Client: The target is a TIGR03067 domain-containing protein from Fodinibius, possibly just one domain of it: MKYLILLLVCVAVSCQSNDQRLEEGRWIGSLSPMSHPDMENPVAYAVSYNENDELEIILIGPSGDPIQTRKPELKADTLTFSFKEPEEQVFLNCKLVREQSAFSGKCTDMEGKWAQFTMNPPQ

The starting antibody Fv is: VH: EVKLVESGGGLVKLGGSLKLSCAASGFTFSSYRMSWVRQTPEKRLELVAAIGRGGSYTYYPDTVKGLFTISRDNAKNTLYLQMSRLKSEDTALYYCTRVDSEGFFFNIIDYWGQGTSVTVSS VL: DIVLTQSTSSLSASLGDRVTITCRASQDIYKNLSWYQQRPDGTVKLLIYYASRLHSGVPSRFSGSGSGTDYSLTITNLEQEDIATYFCQQKDWLRFLTFGGGTKLEIK

Predicted complex (target, then binder):
Amino acid sequence: MKYLILLLVCVAVSCQSNDQRLEEGRWIGSLSPMSHPDMENPVAYAVSYNENDELEIILIGPSGDPIQTRKPELKADTLTFSFKEPEEQVFLNCKLVREQSAFSGKCTDMEGKWAQFTMNPPQ
Amino acid sequence: EVKLVESGGGLVKLGGSLKLSCAASGFTFSSYRMSWVRQTPEKRLELVAAIGRGGSYTYYPDTVKGLFTISRDNAKNTLYLQMSRLKSEDTALYYCTRVDSEGFFFNIIDYWGQGTSVTVSS
Amino acid sequence: DIVLTQSTSSLSASLGDRVTITCRASQDIYKNLSWYQQRPDGTVKLLIYYASRLHSGVPSRFSGSGSGTDYSLTITNLEQEDIATYFCQQKDWLRFLTFGGGTKLEIK
């Protein structure tokens, strides 16, 4: 009875933790600049959890080159992470908000310019 | 009317140095990323430097990294390219270019200057 | 790096003609292709961005098309001022900016 209640509490806590967990695998989406929303480019997200159960996200651009994100974190419905664009040497901070099973939001550079990013779950 | 006027080109000896300038007018200079594009004698175009709106973020291809320095003075509406240890392959027509302010990292070059010629001789 | 190939380095046409200039990318560039006009005096202007979008002030006789690796610039009703060299250029969001080799257009 006590261990069953603890299991049910762990399952309930795990369900809320699973509500805060991303499905591992390949997420797909698009990005577009703020002034040119019709300039859509594909982006993929390799989502995993490491041995310490910490979220990892790798961005994969249209050319296939991977970029390790920094400090990926899901709090409630808000996913945050940052990354460095290698050619422009520009640091971007991303804030994506969950809408149903997908995420969308802005990645903003240090000068306040932004692009819209979308992130759809694995199929 | 957007205007970009380059100056400071000329004949320079192998291993020498040269500083190019670009006077900008007709737009809010500090709101735009800027770059330098050169055209070789073979008529090939290549990006040689880019700079962010505030001047802190710069990009150089490996061919000129450590040799060229891009800078800007937003109070004077002026873009610069300092070139050092010049080689014969640096002989080119150098264009000052404006990058669309809303293109993010897609780098749409929307205006070009007239170019200033640099000739490196032995 | 992405290589852009303009297979035709030079072409001639008559006033009033329709001309198509091609640009092939070594891999998919997702319409991140711009076209530039370089006049004989060296002046350079943006014509087209995102494969098909006309830049402000560009005459409607210019148009762009393409996707994937294959792109084209079309000029209709050729005018004397269209004597120029035309360059394609690509930049995707994680790749190094590159230019095509150019196509010189002459009017007979």

Where does it sit?

Consultant: It covers target strands bearing L31, F83, L92 and A115, with loops around H36, M39, P62 and E87 alongside. All structures and binding effects here are computed, so treat them as plausible estimates rather than measurements. Numbering is sequential along each chain, and residues without a heavy-chain or light-chain label are the target's. Each design is built on, and compared with, the best so far: the reference.

Client: What about heavy-chain I108->R with light-chain Y30->F/R95->H?

Consultant: The isoleucine rests on M39, the tyrosine on P42 and P62, and the arginine on S63. Predicted binding is reduced. The phenylalanine keeps both prolines but loses a hydrogen bond to the P62 backbone, while the histidine bonds to S63. The new arginine leaves M39, possibly costing a useful hydrophobic contact.

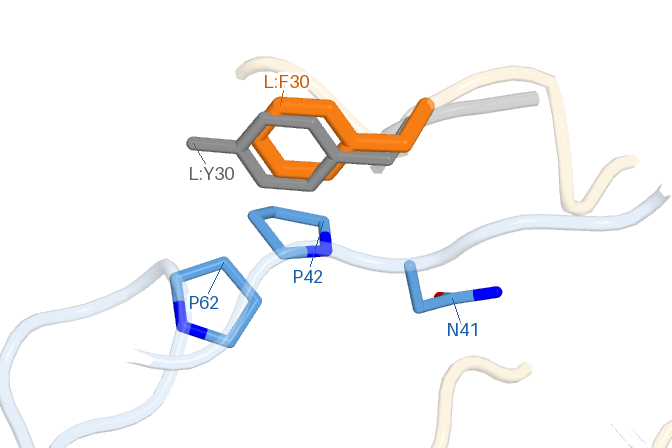
Light-chain Y30->F beside N41, P42 and P62, with the old side chain gray, the new one orange and target residues blue. Only one of the repeated predictions is pictured each time, with dashes for its possible hydrogen bonds; the discussion ignores those that don't recur across predictions.

Client: And heavy-chain E102->Q/G103->A?

Consultant: The glutamate touches S35 and forms a salt bridge with K113; the glycine grazes P33, S35 and H36. Predicted binding is essentially unchanged, so the reference stays. Glutamine keeps the backbone bond to S35 and alanine adds little. The lost salt bridge seems dispensable here.

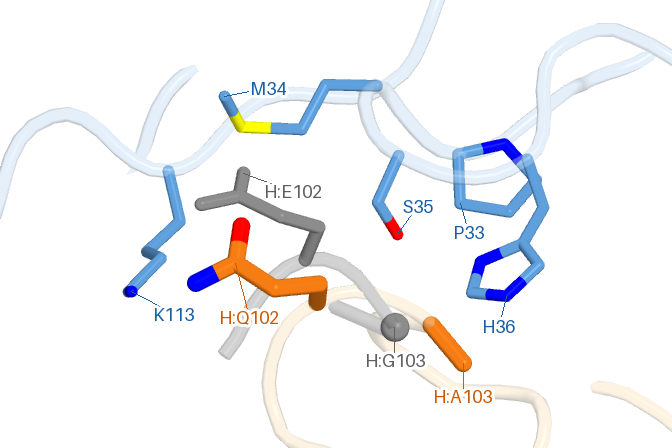
Heavy-chain E102->Q/G103->A near P33, S35, H36 and K113.

Client: Heavy-chain E102->K/N107->F?

Consultant: That replaces the same glutamate and an asparagine hydrogen-bonded to E88. The design scores below the reference. Lysine holds S35 but loses K113, perhaps through repulsion, and phenylalanine cannot replace the bond to E88.

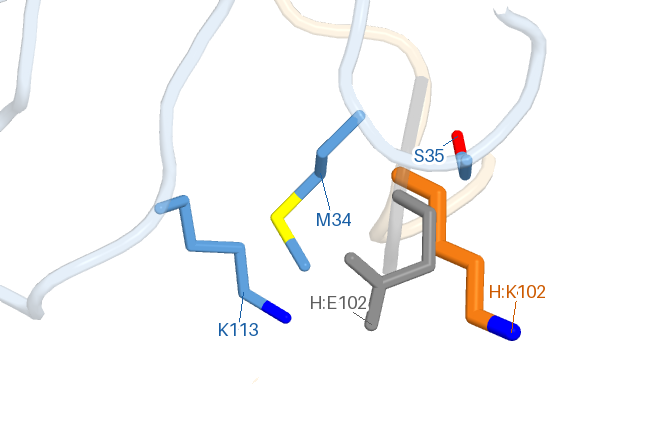
Heavy-chain E102->K near M34, S35 and K113.

Client: How does heavy-chain G103->F fare with light-chain Y30->F?

Consultant: The glycine only skims the target, and the tyrosine lies on P42 and P62. Predicted affinity increases, making this the reference. The heavy-chain ring settles against H36 and M39, while the light-chain ring keeps its prolines. Burying more surface plausibly helps, though neither swap is isolated.

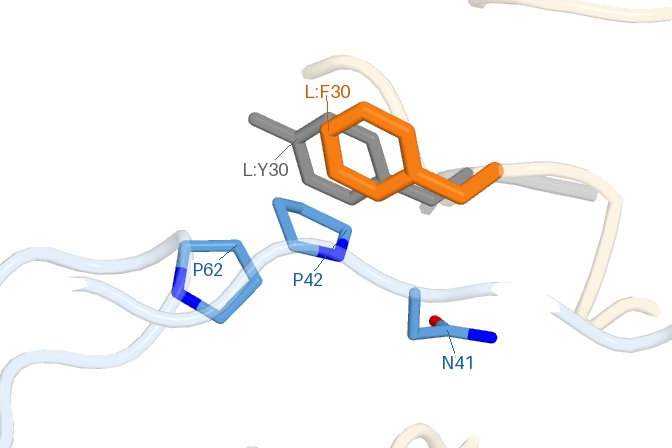
Light-chain Y30->F against N41, P42 and P62.

Client: What happens with heavy-chain F104->L/F106->A?

Consultant: The first ring contacts L92, W114 and A115; the second, L31, P33, M39 and N41. The pair is predicted to weaken binding. Leucine still reaches L92 and W114, but alanine has no lasting contact, probably leaving hydrophobic surface uncovered.

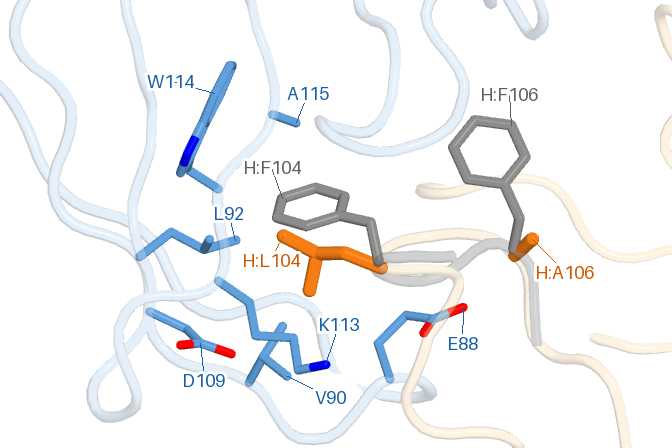
Heavy-chain F104->L/F106->A with L92, K113, W114 and A115.

Client: Consider heavy-chain S31->D with light-chain D92->L/R95->L.

Consultant: The serine makes no stable contact, the aspartate brushes N41 and P62, and the arginine touches P62 and bonds to S63. Predicted binding is improved, and these swaps carry forward. Light-chain L92 now lies on P62, a likely better match than a charged group, while the other two contribute little directly. The antibody also shifts, moving heavy-chain F103 onto L92 and D109, so credit is hard to assign.

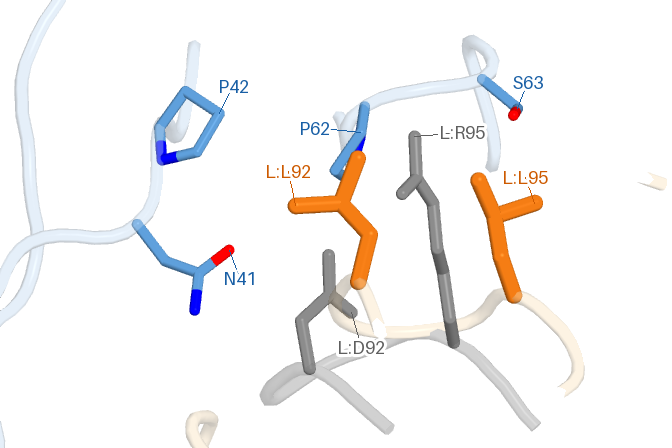
Light-chain D92->L/R95->L near N41, P42, P62 and S63.

Client: Heavy-chain R53->N with light-chain F30->L?

Consultant: The arginine sits near the like-charged K113, and the phenylalanine covers P42. Predicted affinity decreases. Asparagine removes the charge pairing and leucine still meets P42, so the contacts offer no clear explanation.

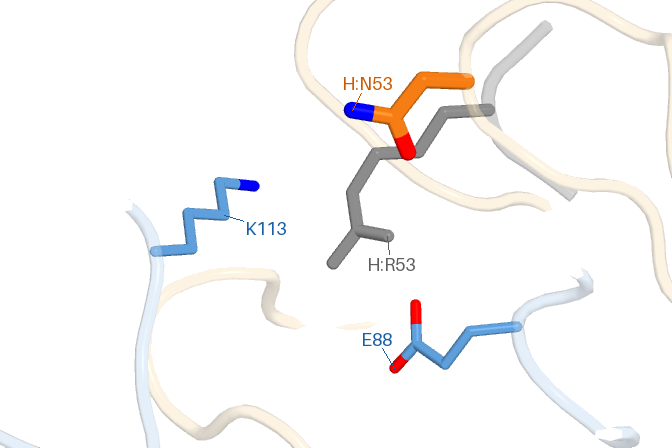
Heavy-chain R53->N near E88 and K113.

Client: What of heavy-chain Y57->L with light-chain N32->A/L92->W?

Consultant: The tyrosine leans on E87, the asparagine hydrogen-bonds to N41, and the leucine contacts P62. This scores far below the reference. In a shifted pose, the new leucine meets Q89 and V90, and tryptophan takes over bonding to N41 from the now idle alanine position. Heavy-chain F103 loses L92, suggesting that the rearrangement disturbs the central packing.

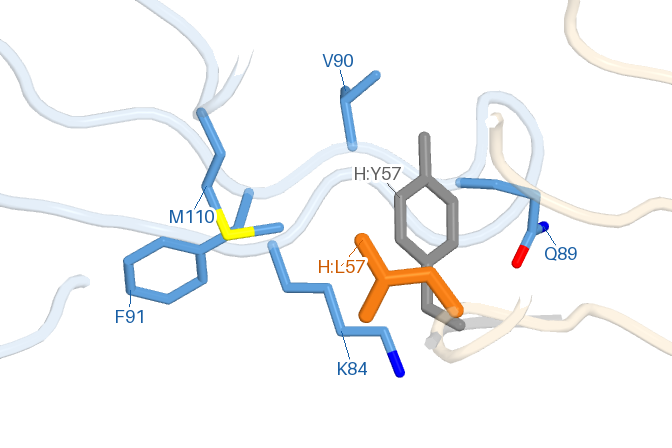
Heavy-chain Y57->L near Q89, V90 and M110, with the old binder laid onto the new pose.

Client: And heavy-chain Y57->R/S101->Q with light-chain F30->D?

Consultant: The tyrosine touches E87, the serine nothing consistently, and the phenylalanine P42. These swaps are predicted to weaken binding. Arginine reaches E88, Q89 and V90, and glutamine just grazes K113. Aspartate gives up P42 and approaches E40, probably a poor trade of packing for like charges.

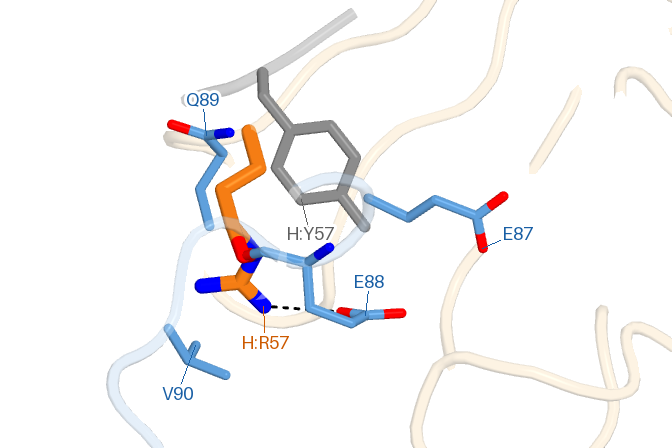
Heavy-chain Y57->R beside E87, E88, Q89 and V90.

Client: Heavy-chain F105->Y with light-chain N32->Q/L94->K?

Consultant: In the current pose, the phenylalanine contacts L31, P33, M39 and N41. The asparagine bonds to N41, and the leucine lies along P86 and E87. Predicted binding is sharply reduced. Tyrosine loses its hold on the target, glutamine loses the hydrogen bond, and lysine moves toward D65 and I67. A hydroxyl may suit the greasy patch poorly, but all three could contribute.

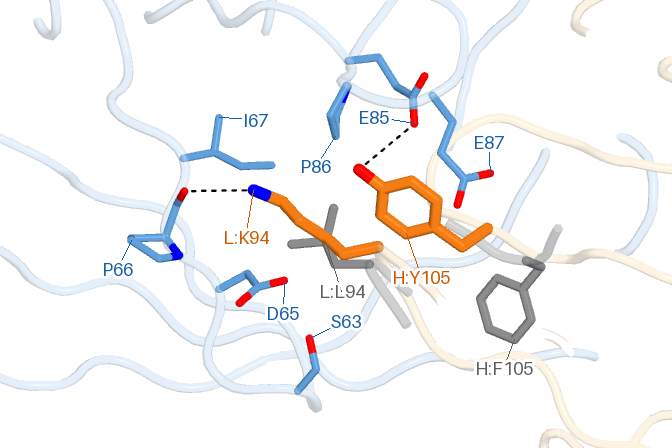
Heavy-chain F105->Y and light-chain L94->K with D65, I67, P86 and E87, the old binder laid onto the new pose.

Client: How about heavy-chain D100->Y/F104->S with light-chain R53->Y?

Consultant: The aspartate has no persistent partner, and the arginine pairs with D38. The phenylalanine now fills a pocket formed by L31, F83, E85, L92, A115 and F117, its backbone bonded to N41. The combination is predicted to strengthen binding and becomes the reference. Heavy-chain Y100 bonds to S35, the serine to E88, and light-chain Y53 to D38 while also covering H36 and M39. Heavy-chain F105 picks up the N41 bond, suggesting that the loop slides and a neighboring ring takes over the pocket.

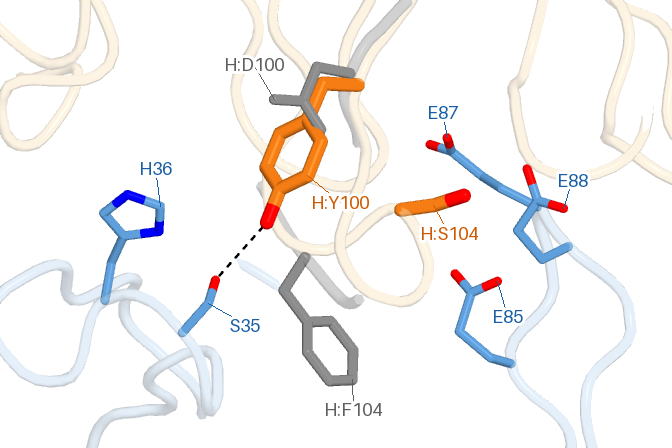
Heavy-chain D100->Y/F104->S with S35, H36, E87 and E88, the old binder laid onto the new pose.

Client: Heavy-chain G52->A with light-chain L94->G?

Consultant: The glycine hardly reaches E88; the leucine rests on P86 and E87, with a backbone bond to the latter. This scores above the reference and replaces it. Alanine nestles against E88, the new glycine keeps the backbone bond, and heavy-chain F103 and S104 gain contact with E85. Removing bulk may let this acidic loop fit more closely.

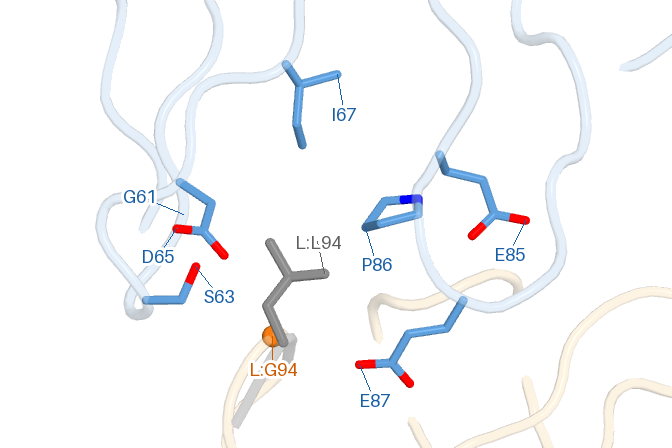
Light-chain L94->G near I67, E85, P86 and E87.

Client: What does heavy-chain F105->Y do alongside light-chain Y50->W?

Consultant: That phenylalanine now occupies the pocket lined by L31, F83 and F117. The light-chain tyrosine covers M39 and bonds to the E40 backbone. Predicted affinity decreases steeply. Tryptophan spreads over P33, H36 and M39 without that bond, and the new tyrosine only skims L31 and F83. The pocket probably resists a buried hydroxyl, though the swap is again not isolated.

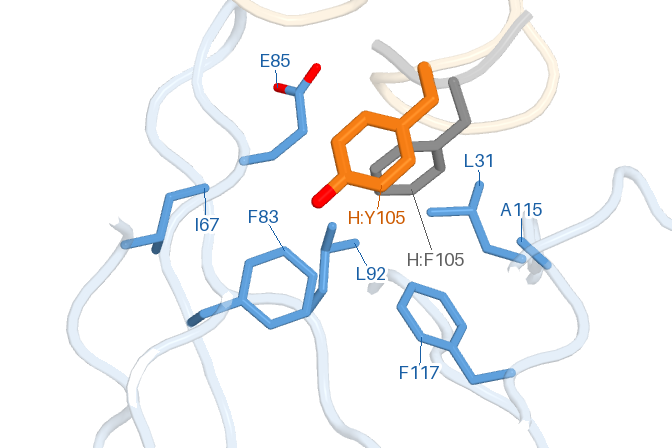
Heavy-chain F105->Y with L31, F83, L92, A115 and F117.

Client: Heavy-chain R53->Y/E102->Q?

Consultant: The arginine has a backbone bond to E88, and the glutamate now hydrogen-bonds to M34 and S35. Predicted binding is reduced. Tyrosine finds no partner, and glutamine bonds to the W114 backbone instead. The same glutamine was tolerated earlier, so either this pose relies more on the glutamate or losing the arginine matters.

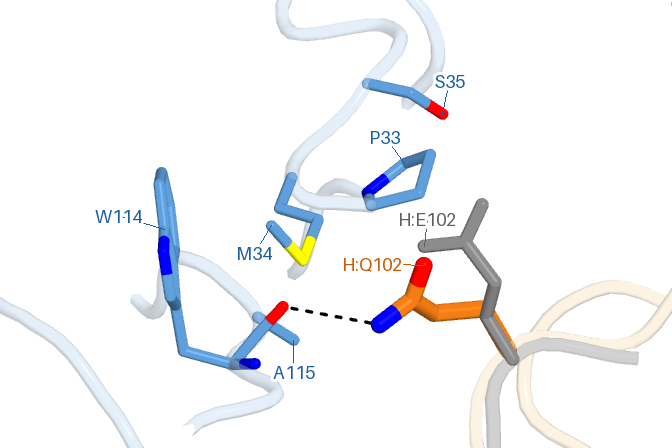
Heavy-chain E102->Q near P33, M34, S35 and W114.

Client: And heavy-chain F105->L with light-chain Y49->A?

Consultant: The phenylalanine fills the pocket, while the tyrosine bonds to H36 and covers M39. Predicted binding is about the same, and the reference stands. Leucine retains L31 and L92, but alanine loses contact. The pose shifts, and a new salt bridge from heavy-chain R53 to E111 may help compensate.

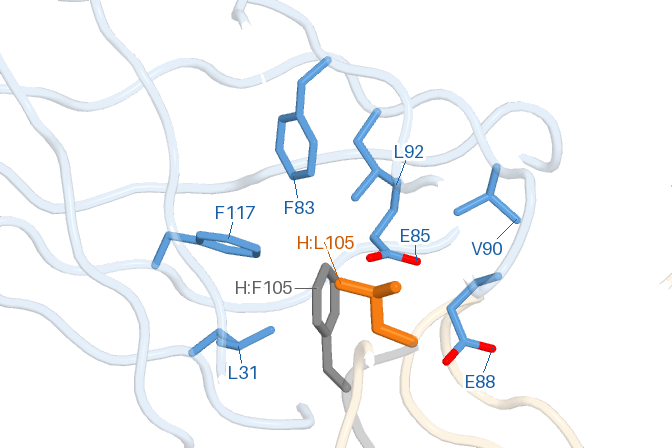
Heavy-chain F105->L with L31, F83, E85 and L92.

Client: Heavy-chain R53->L/S104->V with light-chain Y53->H?

Consultant: The arginine's backbone bonds to E88, and the serine bonds to E85 and E87. The tyrosine contacts H36, D38 and M39. The design scores below the reference. With the antibody displaced, leucine meets E111, valine meets V90 and D109, and histidine keeps only H36. Heavy-chain R33 loses its salt bridges to E87 and E88, so the acidic loop seems less well held.

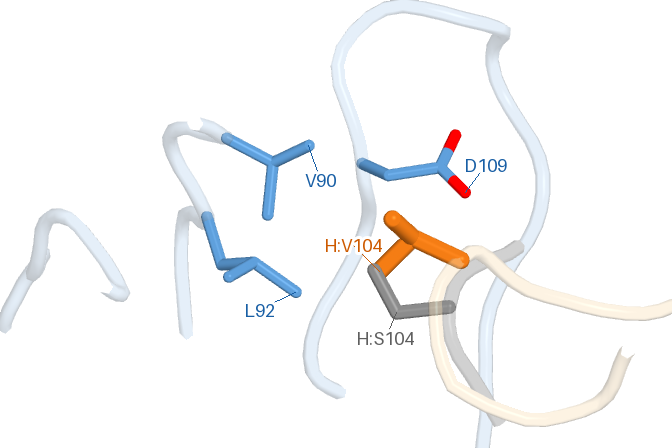
Heavy-chain S104->V near V90, L92 and D109, with the old binder laid onto the new pose.

Client: What about heavy-chain R33->V with light-chain L92->R?

Consultant: The arginine bridges E87 and E88, and the leucine lies on P42 and P62. The swaps are predicted to weaken binding greatly. Valine makes no stable contact, and the new arginine only brushes S63. Losing both charge pairing and proline packing is the likely cause.

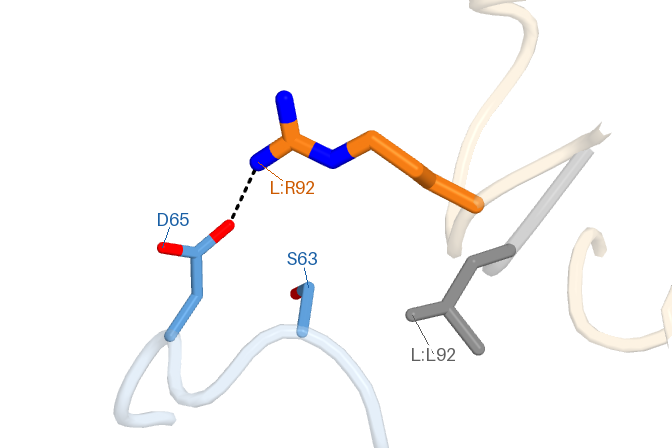
Light-chain L92->R near S63 and D65, with the old binder laid onto the new pose.

Client: Which design comes out best overall?

Consultant: The one combining heavy-chain S31->D/G52->A/D100->Y/G103->F/F104->S with light-chain Y30->F/R53->Y/D92->L/L94->G/R95->L. It scores far above the start, with a confidently predicted interface.

Its sequence is: VH: EVKLVESGGGLVKLGGSLKLSCAASGFTFSDYRMSWVRQTPEKRLELVAAIARGGSYTYYPDTVKGLFTISRDNAKNTLYLQMSRLKSEDTALYYCTRVYSEFSFFNIIDYWGQGTSVTVSS VL: DIVLTQSTSSLSASLGDRVTITCRASQDIFKNLSWYQQRPDGTVKLLIYYASYLHSGVPSRFSGSGSGTDYSLTITNLEQEDIATYFCQQKLWGLFLTFGGGTKLEIK

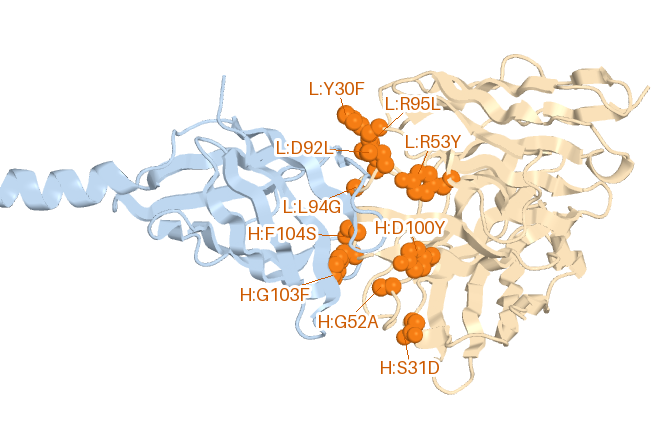
The whole final complex, target pale blue and binder pale orange, with side chains that differ from the start as orange spheres.

Client: So what does this target want from a binder?

Consultant: The predictions favor a hydrophobic center with polar partners around it. Heavy-chain F105 fills the pocket by L31, F83 and F117, where leucine may also serve, and heavy-chain F103 covers V90, L92 and W114. The acidic E85 to E88 stretch suits a positive charge at heavy-chain 33, a small hydrogen-bonding residue at heavy-chain 104, and little bulk at heavy-chain 52 and light-chain 94.

Nonpolar light-chain F30, L92 and W93 suit P42 and P62. Heavy-chain F106 and light-chain Y50 and Y53 surround M39, while heavy-chain E102 bonds to S35 and light-chain N32 to N41.

The predictions disfavor tyrosine at heavy-chain 105, charges facing the prolines, and replacing heavy-chain R33, R53 or light-chain N32. Since the swaps came in groups, each of these preferences remains an inference.